The target was a carrier domain-containing protein, possibly represented here by just one domain. Its binding site was mostly helical, with a hydrophobic patch bordered by acidic residues and short loops.

Target sequence: MNSSTPPSAPATTDLIANLLVDKFQVDRADISTDTPMTDLLTDSLMVVEMAITLKDELGVSTTEDELRQLTFGAFAARIDQRRIG

Starting binder, an antibody Fv: VH: QVQLPESGPRLVKPSETLSLTCSVSGESINRRSHLWTWIRQHPGKGLEWIGNIYYNGRTYYSPSLKTRLTISIDTSKNQFYLRLNSATAADTAVYYCARLNVSEDDDGSFHIGMDVWGQGTTVTVSS VL: DIVMTQSPLSLPVTPGEPASISCRSSQSLDEIFDYIYLDWYLQKPGQSPQLLIYLLSNRASGVPDRFSGSGSGTYFTLKISRVEAEDVGVYYCMQIYRYPYTFGQGTKVEIK

This is the structural model for those sequences.
Amino acid sequence: MNSSTPPSAPATTDLIANLLVDKFQVDRADISTDTPMTDLLTDSLMVVEMAITLKDELGVSTTEDELRQLTFGAFAARIDQRRIG
Amino acid sequence: QVQLPESGPRLVKPSETLSLTCSVSGESINRRSHLWTWIRQHPGKGLEWIGNIYYNGRTYYSPSLKTRLTISIDTSKNQFYLRLNSATAADTAVYYCARLNVSEDDDGSFHIGMDVWGQGTTVTVSS
Amino acid sequence: DIVMTQSPLSLPVTPGEPASISCRSSQSLDEIFDYIYLDWYLQKPGQSPQLLIYLLSNRASGVPDRFSGSGSGTYFTLKISRVEAEDVGVYYCMQIYRYPYTFGQGTKVEIK
């Protein structure tokens, strides 16, 4: 049992939220820790574009399942653990 | 059959606004699987991507045109538009609209490509 | 921007013979969700472009099986196993991996 599953670092959470708002025109008010990612990336092209954007901006590879099945908070925490630097 | 006729003035004077309409027939423009695209082709040259507009109004623009470019969509008229301000002779081209289709087949196979194109309209920017 | 460079720019062909067109990208087109985001278009004389190959190697509807696409990284190839007269026109590769989307400069295929 891992009692220390970290929350997303504030920088990573903010970076991903900023990408969603700035690049994908998601309403900032719709983004919270418990928001399902499927509510933010509502179609297959947005999912593909987000995967490419995360590789470009954060140097992180992601899976389609992560982008569709996690909450924003869980997703951001997973990405934070993968970042180089 | 889906068709994408382009329309607008064929002659534009320098410094004026180049304005084109793409009318989508045979399907609704308001679909999550489709982006609506402008492409141009200068005389004797290759293809240049201008920009996309998504069904929800999200846009991506070519950086070389971004400061002069507006692409917009009107779902009630089933049309999308190109406005390019401050036209110069360098904007003389054939302008195409195209559907960028993003879809999955029944077997889960993914598709992404411009599978429907308009006939193209020639716009000349000249005194 | 990702620059797409095609070779050759002009390709005279004899009907019945194979043909090959290459396309090189200035940056790697990485595989995302098991796909490479590169398309091929054909513009026949006097016509609008038409989709030929999507996502590297998939033929668009109605495209004959003599057309095939392949490649990885920065180097991609369109092959025509046996050229026919109807295959004349200008072939463009296009990356749809990163905005801005970019085309190669085109390869004109014509009967010699």
């Amino acid at each position: 049992m891992n009692s220390s599953t970290p929350p997303s670092a504030p920088a990573t959470t903010d970076l991903i939220a900023n990408l969603l708002v700035d690049k994908f025109q998601v309403d900032r008010a719709d983004i919270s820790t418990d928001t399902p990612m499927t509510d933010l990336l509502t179609d297959s092209l947005m999912v593909v574009e987000m995967a490419i954007t995360l590789k470009d901006e954060l140097g992180v590879s992601t899976t389609e399942d992560e982008l569709r099945q996690l909450t924003f908070g869980a997703f951001a925490a997973r990405i934070d653990q993968r970042r180089i630097g | 059959q889906v068709q994408l006729p382009e329309s607008g003035p064929r002659l534009v004077k320098p410094s004026e606004t180049l304005s084109l309409t793409c009318s989508v027939s045979g399907e609704s423009i308001n679909r999550r699987s489709h982006l609506w695209t402008w492409i141009r082709q200068h005389p004797g040259k290759g293809l240049e991507w201008i920009g996309n507009i998504y069904y929800n109004g999200r846009t991506y623009y070519s950086p070389s045109l971004k400061t002069r470019l507006t692409i917009s969509i009107d779902t009630s008229k089933n049309q999308f538009y190109l406005r390019l301000n401050s036209a110069t002779a360098a904007d003389t081209a054939v302008y195409y609209c195209a559907r960028l289709n993003v879809s999955e087949d029944d077997d889960g196979s993914f598709h992404i490509g411009m599978d429907v194109w308009g006939q193209g309209t020639t716009v000349t920017v000249s005194s | 921007d990702i620059v797409m460079t095609q070779s050759p720019l002009s390709l005279p062909v004899t009907p019945g013979e194979p043909a090959s067109i290459s396309c090189r990208s200035s940056q790697s087109l990485d595989e995302i969700f098991d796909y490479i985001y590169l398309d091929w278009y054909l513009q026949k004389p006097g016509q609008s472009p038409q989709l030929l190959i999507y996502l590297l190697s998939n033929r668009a509807s109605g495209v004959p099986d003599r057309f095939s696409g392949s490649g990885s990284g920065t180097y991609f190839t369109l092959k025509i196993s046996r050229v026919e007269a109807e295959d004349v026109g200008v072939y463009y590769c296009m990356q749809i991996y990163r905005y801005p989307y970019t085309f190669g400069q085109g390869t004109k295929v014509e009967i010699k």

None of these binders was made or tested; all structures and outcomes were computed. Binder residues carry HC (heavy chain) or LC (light chain) and are numbered sequentially along each chain, not by an antibody scheme. Residues without a prefix belong to the target. Each mutant was built on, and compared with, the best design so far, called the parent sequence.

## LC Phe33Tyr + LC Tyr99Trp

LC Phe33, in CDR-L1, lay against Val47, Val48, Ala51, Thr63 and Glu64, while LC Tyr99, in CDR-L3, hydrogen-bonded to Glu49. With both swaps installed, the mutant was predicted to be an inferior binder.

LC Tyr33 made hydrogen bonds to Thr62 and the neighbouring backbone but left both valines. LC Trp99 rested on Phe24 and Glu49 without the hydrogen bond. Either loss may have outweighed the gains.

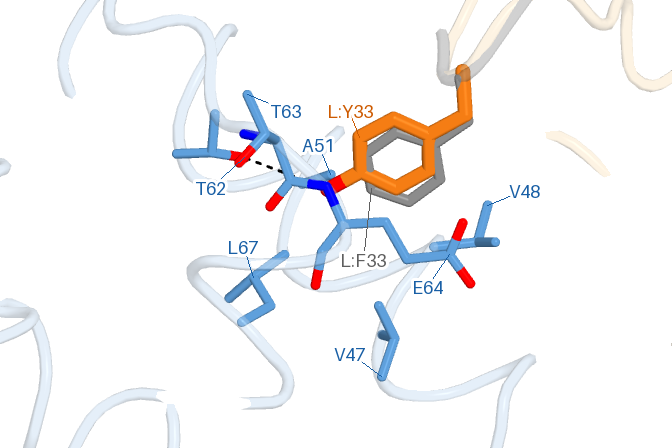
LC Phe33Tyr near Val47, Val48 and Thr62, with the old side chain gray, the new one orange and target residues blue. Here and below, any dashes link polar atoms that lie close in one sampled model; the discussion ignores those that don't recur across predictions.

## HC Arg58Asn

HC Arg58, in CDR-H2, formed a salt bridge with Glu49 and touched Phe24, Gln25 and Met46. Relative to the parent sequence, the swap made the predicted interaction far weaker.

The mutant could not be placed reliably on the target. Asparagine is short and neutral, so arginine's reach or charge probably mattered.

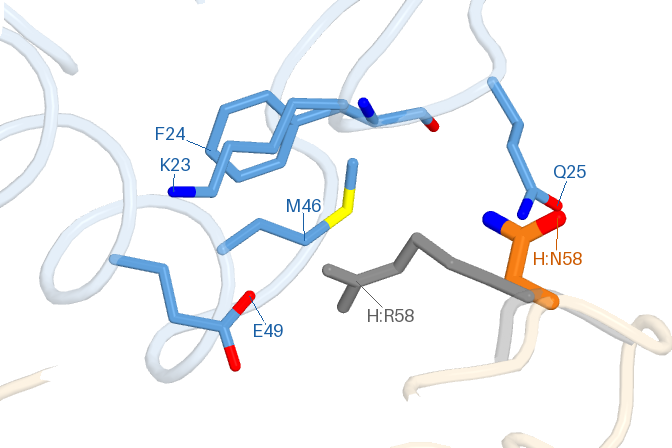
HC Arg58Asn laid onto the parent's pose, near Phe24, Gln25, Met46 and Glu49.

## HC Arg58Ser + HC Phe110Leu

This mutant replaced the same arginine along with HC Phe110, a CDR-H3 residue that covered Ser44 and Val48. Its modelled recognition of the target was much poorer.

Again no dependable complex emerged. Losing the arginine could have been enough, so the leucine's effect remained unknown.

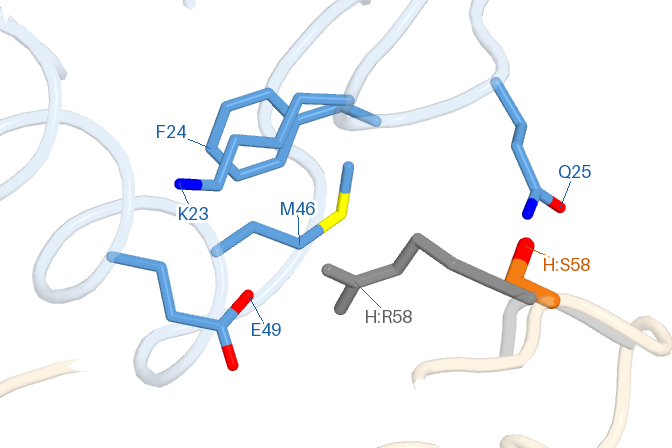
HC Arg58Ser superimposed on the parent's pose, beside Phe24, Met46 and Glu49.

## HC Phe110Tyr + LC Tyr99Arg

HC Phe110 sat on Ser44 and Val48, and LC Tyr99 offered Glu49 a neutral hydrogen bond. With these swaps in place, the model indicated a superior binder, and both were carried forward.

HC Tyr110 touched Ser44 and Glu64 and hydrogen-bonded to Glu64 and Arg68, while LC Arg99 formed a salt bridge with Glu49. Elsewhere, HC Tyr54 gained contact with Thr42, and HC Leu100 took over from HC Leu35 against Leu45. Both new side chains plausibly suited the site's charged border, though this mutant could not separate their contributions.

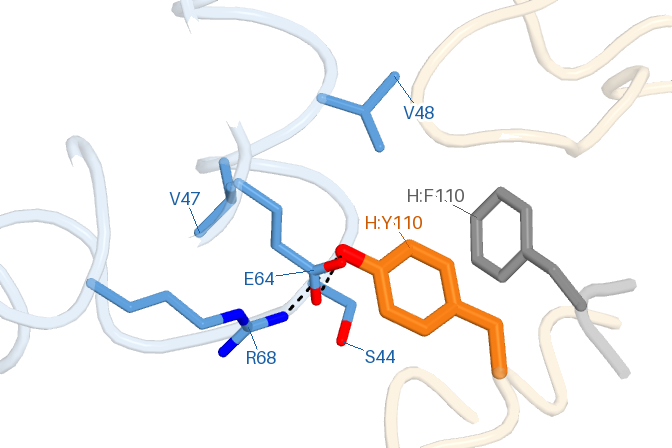
HC Phe110Tyr with Ser44, Val48, Glu64 and Arg68.

## HC Thr59Val + LC Tyr37Glu

HC Thr59, in CDR-H2, only grazed Gln25, whereas LC Tyr37, in CDR-L1, leaned on Val48. Compared with the new parent sequence, the pair made the computed interaction much weaker.

Neither new residue kept a steady contact, and the binder shifted, losing its recent gains at Thr42 and Leu45. A carboxylate probably fitted poorly beside a hydrophobic patch on an acidic surface, although the valine may also have cost something.

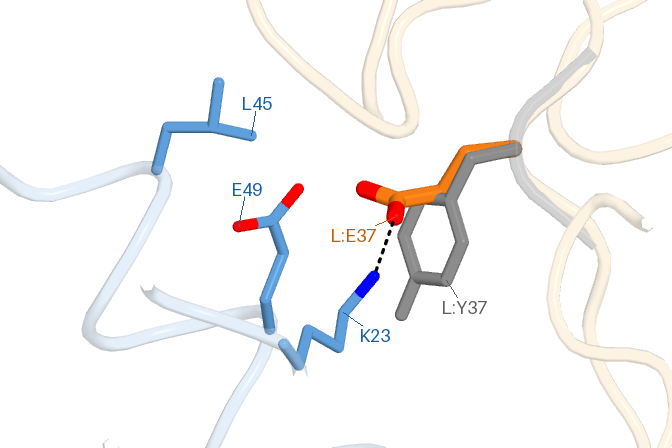
LC Tyr37Glu near Lys23, Leu45 and Glu49, with the parent laid onto the new pose.

## HC Arg32Met + HC Tyr54Ser

HC Arg32, in CDR-H1, hydrogen-bonded to the backbone of Thr38 and Thr42. HC Tyr54, in CDR-H2, also bonded to the Thr42 backbone and lay against Thr42 and Asp43. In this mutant, predicted recognition was essentially intact, and the parent sequence was retained.

HC Met32 rested on Thr42, while HC Ser54 made no lasting contact. The lost hydrogen bonds may have been worth little, as often happens where water can replace them.

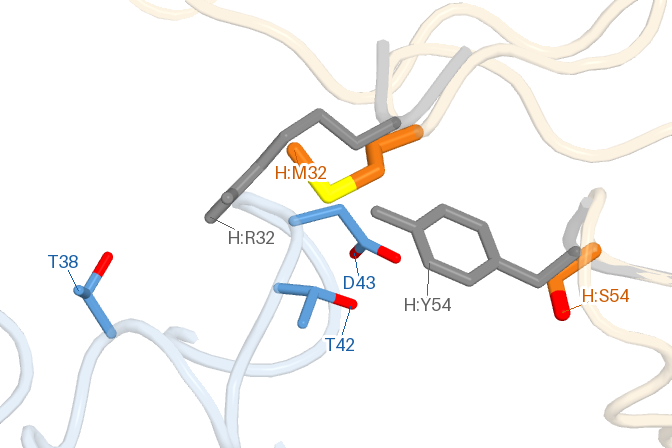
HC Arg32Met + HC Tyr54Ser beside Thr38, Thr42 and Asp43.

## HC Leu35Pro

HC Leu35, in CDR-H1, had only marginal contact with Leu45. With proline installed, the mutant was predicted to be a better binder and became the parent sequence.

HC Pro35 merely brushed Asp43, so its own contacts did not explain the gain. Nearby, HC Arg32 settled against Thr42, HC Tyr54 traded Thr42 for Met46 and a hydrogen bond to Asp43, and HC Leu100 eased away from Leu45. Proline restricts the backbone and may have favored a loop shape that positioned other residues better.

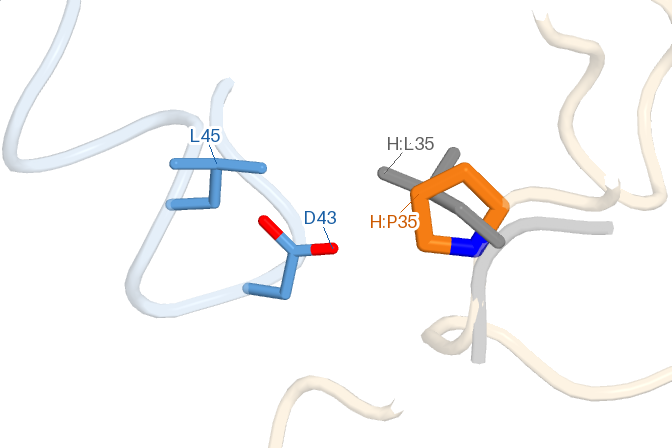
HC Leu35Pro with Asp43 and Leu45.

## LC Asp30Glu

LC Asp30, in CDR-L1, had paired with Lys55 in the starting design but by now had no stable partner. Relative to the parent sequence, the swap left the modelled interaction about as strong, and it was not kept.

The longer glutamate just reached Lys55, apparently too loosely to matter.

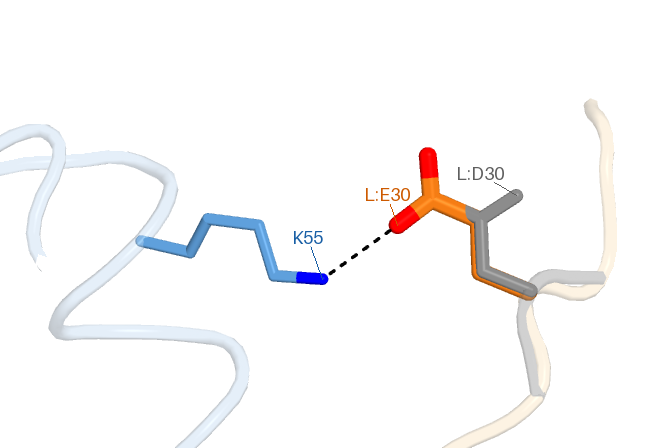
LC Asp30Glu beside Lys55.

## LC Tyr37Trp

LC Tyr37 rested against Val48. In the tryptophan mutant, computed recognition of the target was far poorer.

LC Trp37 touched both Leu45 and Val48, and HC Arg58 picked up Met46, so the contacts did not account for the drop. The bulkier ring may have been hard to accommodate. Touching more hydrophobic surface did not guarantee a better prediction.

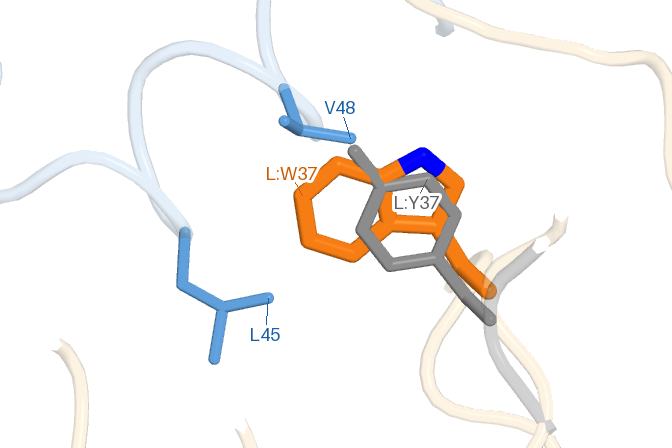
LC Tyr37Trp with Leu45 and Val48.

## HC Ser33Leu + HC Leu100Asp

HC Ser33, in CDR-H1, skimmed Asp43, and HC Leu100, in CDR-H3, lightly touched Leu45. With both replaced, the mutant was expected to be an inferior binder.

HC Leu33 pressed against Asp43, while HC Asp100 found no steady partner. A nonpolar group beside an acid and an acid near a leucine were both plausible mismatches, and either could have been responsible.

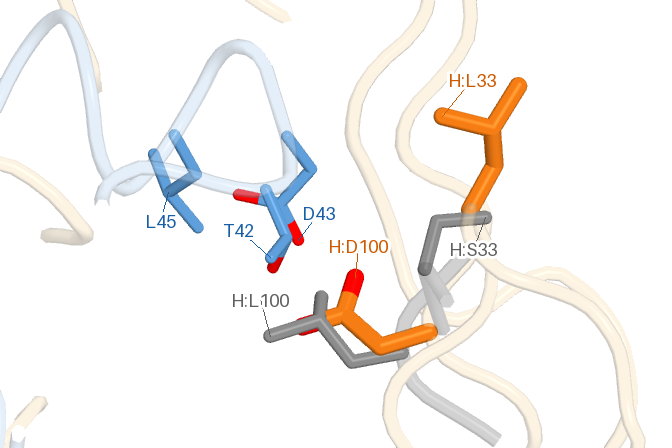
HC Ser33Leu + HC Leu100Asp near Thr42, Asp43 and Leu45.

## LC Asp30Ser + LC Tyr97Phe

LC Asp30 made no persistent contact, and LC Tyr97, in CDR-L3, lay on Ile52. Against the parent sequence, these swaps weakened the predicted interaction.

LC Ser30 stayed unengaged, LC Phe97 still covered Ile52, and LC Ile32 gained Ala51. These contacts offered no clear explanation.

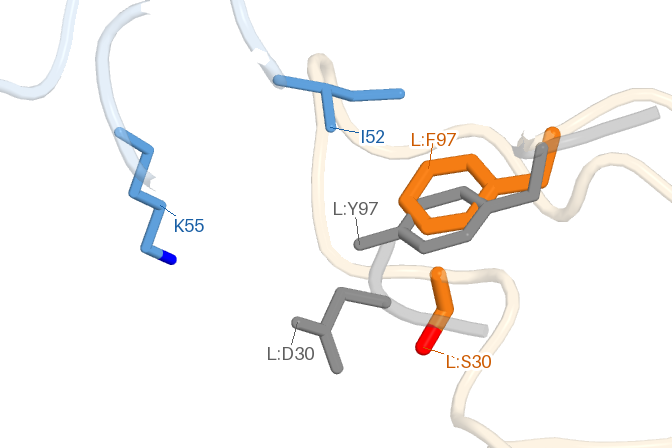
LC Asp30Ser + LC Tyr97Phe with Ile52 and Lys55.

## HC Arg58Tyr + HC Val102Tyr

By this stage HC Arg58 lay along Gln25 and Val26 and hydrogen-bonded to the Leu40 backbone. HC Val102, in CDR-H3, nestled against Asp43, Ser44 and Leu45. In the double-tyrosine mutant, predicted recognition was much poorer.

No trustworthy binding pose was found. The arginine no longer paired with Glu49 in the parent, so its value may have lain in its flexible reach and hydrogen bonding. Crowding by HC Tyr102 was another possible cause.

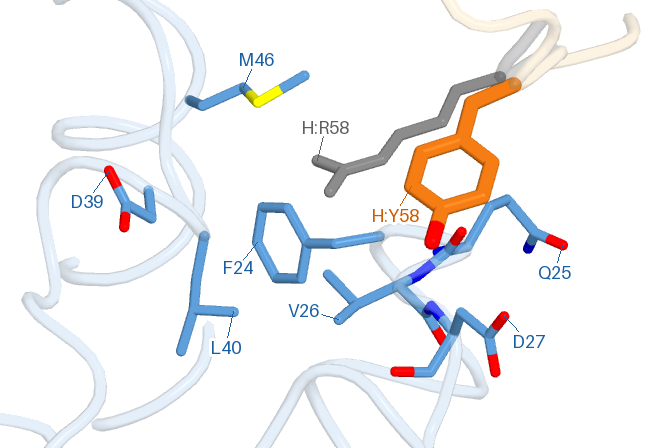
HC Arg58Tyr overlaid on the parent's pose, near Gln25, Val26 and Leu40.

## LC Tyr37Ile + LC Arg99Ala

LC Tyr37 contacted Val48, while LC Arg99 paired with Glu49 and hydrogen-bonded to the Lys23 backbone. With both swaps installed, the model pointed to a greatly inferior binder.

The mutant's position on the target was uncertain. Alanine could make neither of arginine's polar contacts, and isoleucine may have been a poor substitute for a flat ring, but the effects could not be separated.

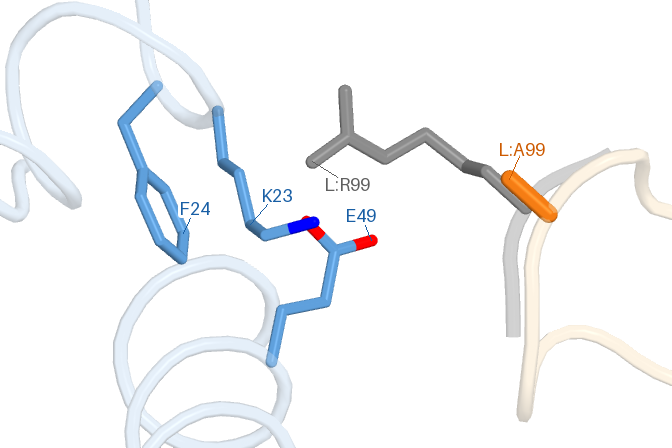
LC Arg99Ala placed on the parent's pose, beside Lys23, Phe24 and Glu49.

## HC Thr59Val + LC Phe33Leu

HC Thr59 scarcely reached Gln25, and LC Phe33 spanned Val47, Val48, Ala51, Thr63 and Glu64. Relative to the parent sequence, the swaps made the modelled interaction far weaker.

LC Leu33 kept those neighbours and added Leu67, and the HC Val59 backbone bonded to Gln25. However, HC Arg32 and HC Tyr54 lost hydrogen bonds to Thr38 and Asp43, respectively. Leucine may have fitted less snugly than the ring, but both mutants carrying HC Thr59Val fared badly, so that swap was also suspect.

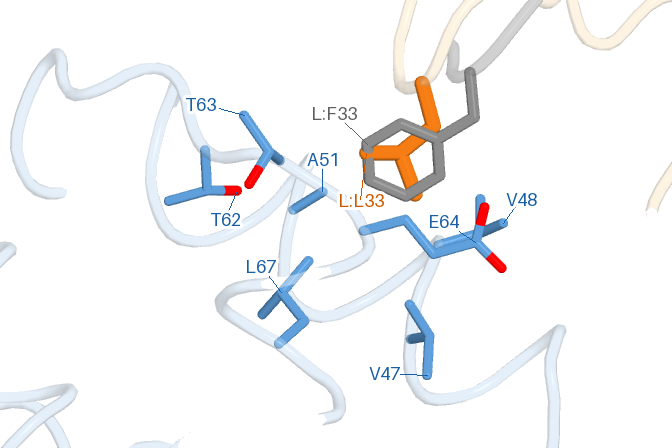
LC Phe33Leu among Val47, Val48, Ala51, Glu64 and Leu67.

## LC Arg99Tyr

This swap restored the starting tyrosine where LC Arg99 engaged Glu49 and the Lys23 backbone. In the mutant, computed recognition was poorer.

LC Tyr99 only grazed Glu49, and new contacts elsewhere, including a salt bridge from HC Arg32 to Asp39, did not compensate. This single swap isolated the arginine's benefit, which probably came from its charge pairing with Glu49.

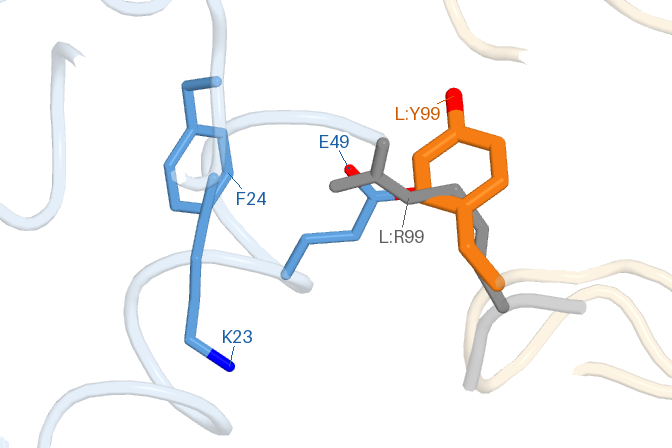
LC Arg99Tyr with Lys23, Phe24 and Glu49.

## LC Ile32Val + LC Tyr101Lys

LC Ile32, in CDR-L1, sat against Val48 and Ile52, while LC Tyr101, in CDR-L3, made glancing contact with Leu45 and Glu49. With these swaps in place, the mutant was predicted to be a superior binder, and both were kept.

LC Val32 preserved both hydrophobic contacts, LC Lys101 joined LC Arg99 in pairing with Glu49, and HC Thr59 gained hydrogen bonds to Gln25. The added positive charge was a plausible contributor, but neither swap was tried alone.

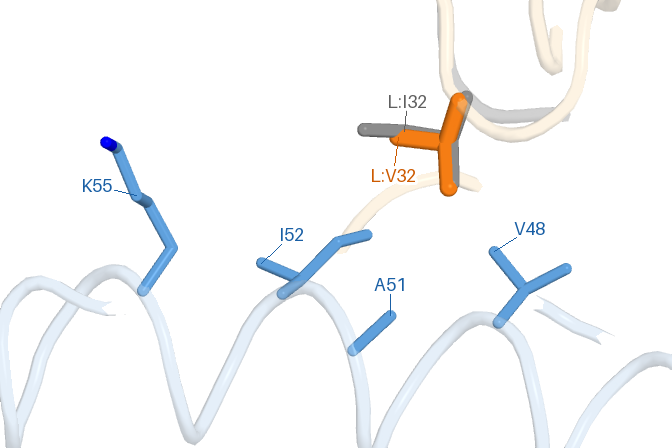
LC Ile32Val near Val48, Ala51 and Ile52.

## The resulting design

The best design combined HC Leu35Pro + HC Phe110Tyr + LC Ile32Val + LC Tyr99Arg + LC Tyr101Lys and was predicted to bind far better than the starting Fv.

Final sequence: VH: QVQLPESGPRLVKPSETLSLTCSVSGESINRRSHPWTWIRQHPGKGLEWIGNIYYNGRTYYSPSLKTRLTISIDTSKNQFYLRLNSATAADTAVYYCARLNVSEDDDGSYHIGMDVWGQGTTVTVSS VL: DIVMTQSPLSLPVTPGEPASISCRSSQSLDEVFDYIYLDWYLQKPGQSPQLLIYLLSNRASGVPDRFSGSGSGTYFTLKISRVEAEDVGVYYCMQIYRRPKTFGQGTKVEIK

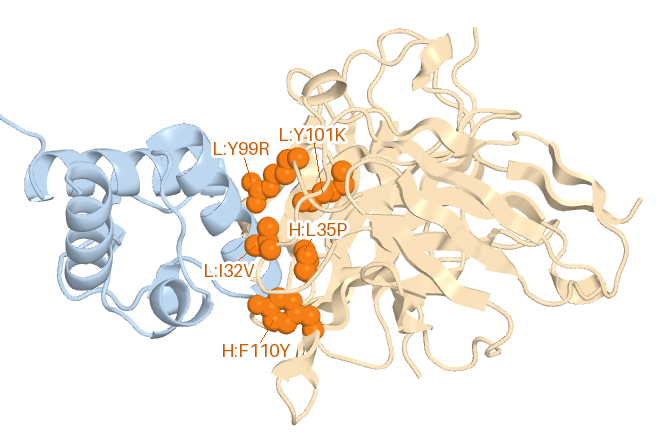
The whole final complex, with the target pale blue, the binder pale orange and side chains that differ from the start as orange spheres.

The predictions favored positive side chains facing the target's acidic border. The clearest case was LC Arg99 at Glu49, accompanied in the best design by LC Lys101, with LC Arg98 at Asp56. Over the hydrophobic patch of Leu45, Val47, Val48, Ala51 and Ile52, they favored nonpolar groups of fitting size: rings at LC Phe33, LC Tyr37 and LC Tyr97, and compact branched side chains at LC Val32 and HC Val102. Much of that evidence came from paired swaps.

On the heavy chain, the preferred design kept the long, hydrogen-bonding HC Arg58, offered Glu64 a hydroxyl from HC Tyr110, and had HC Pro35 in CDR-H1. HC Arg32 and HC Tyr54 looked replaceable when tried, despite their contacts.

The predictions argued most directly against shortening HC Arg58, enlarging LC Tyr37 or neutralizing LC Arg99. Less conclusively, they also disfavored HC Thr59Val and acidic side chains beside the hydrophobic patch.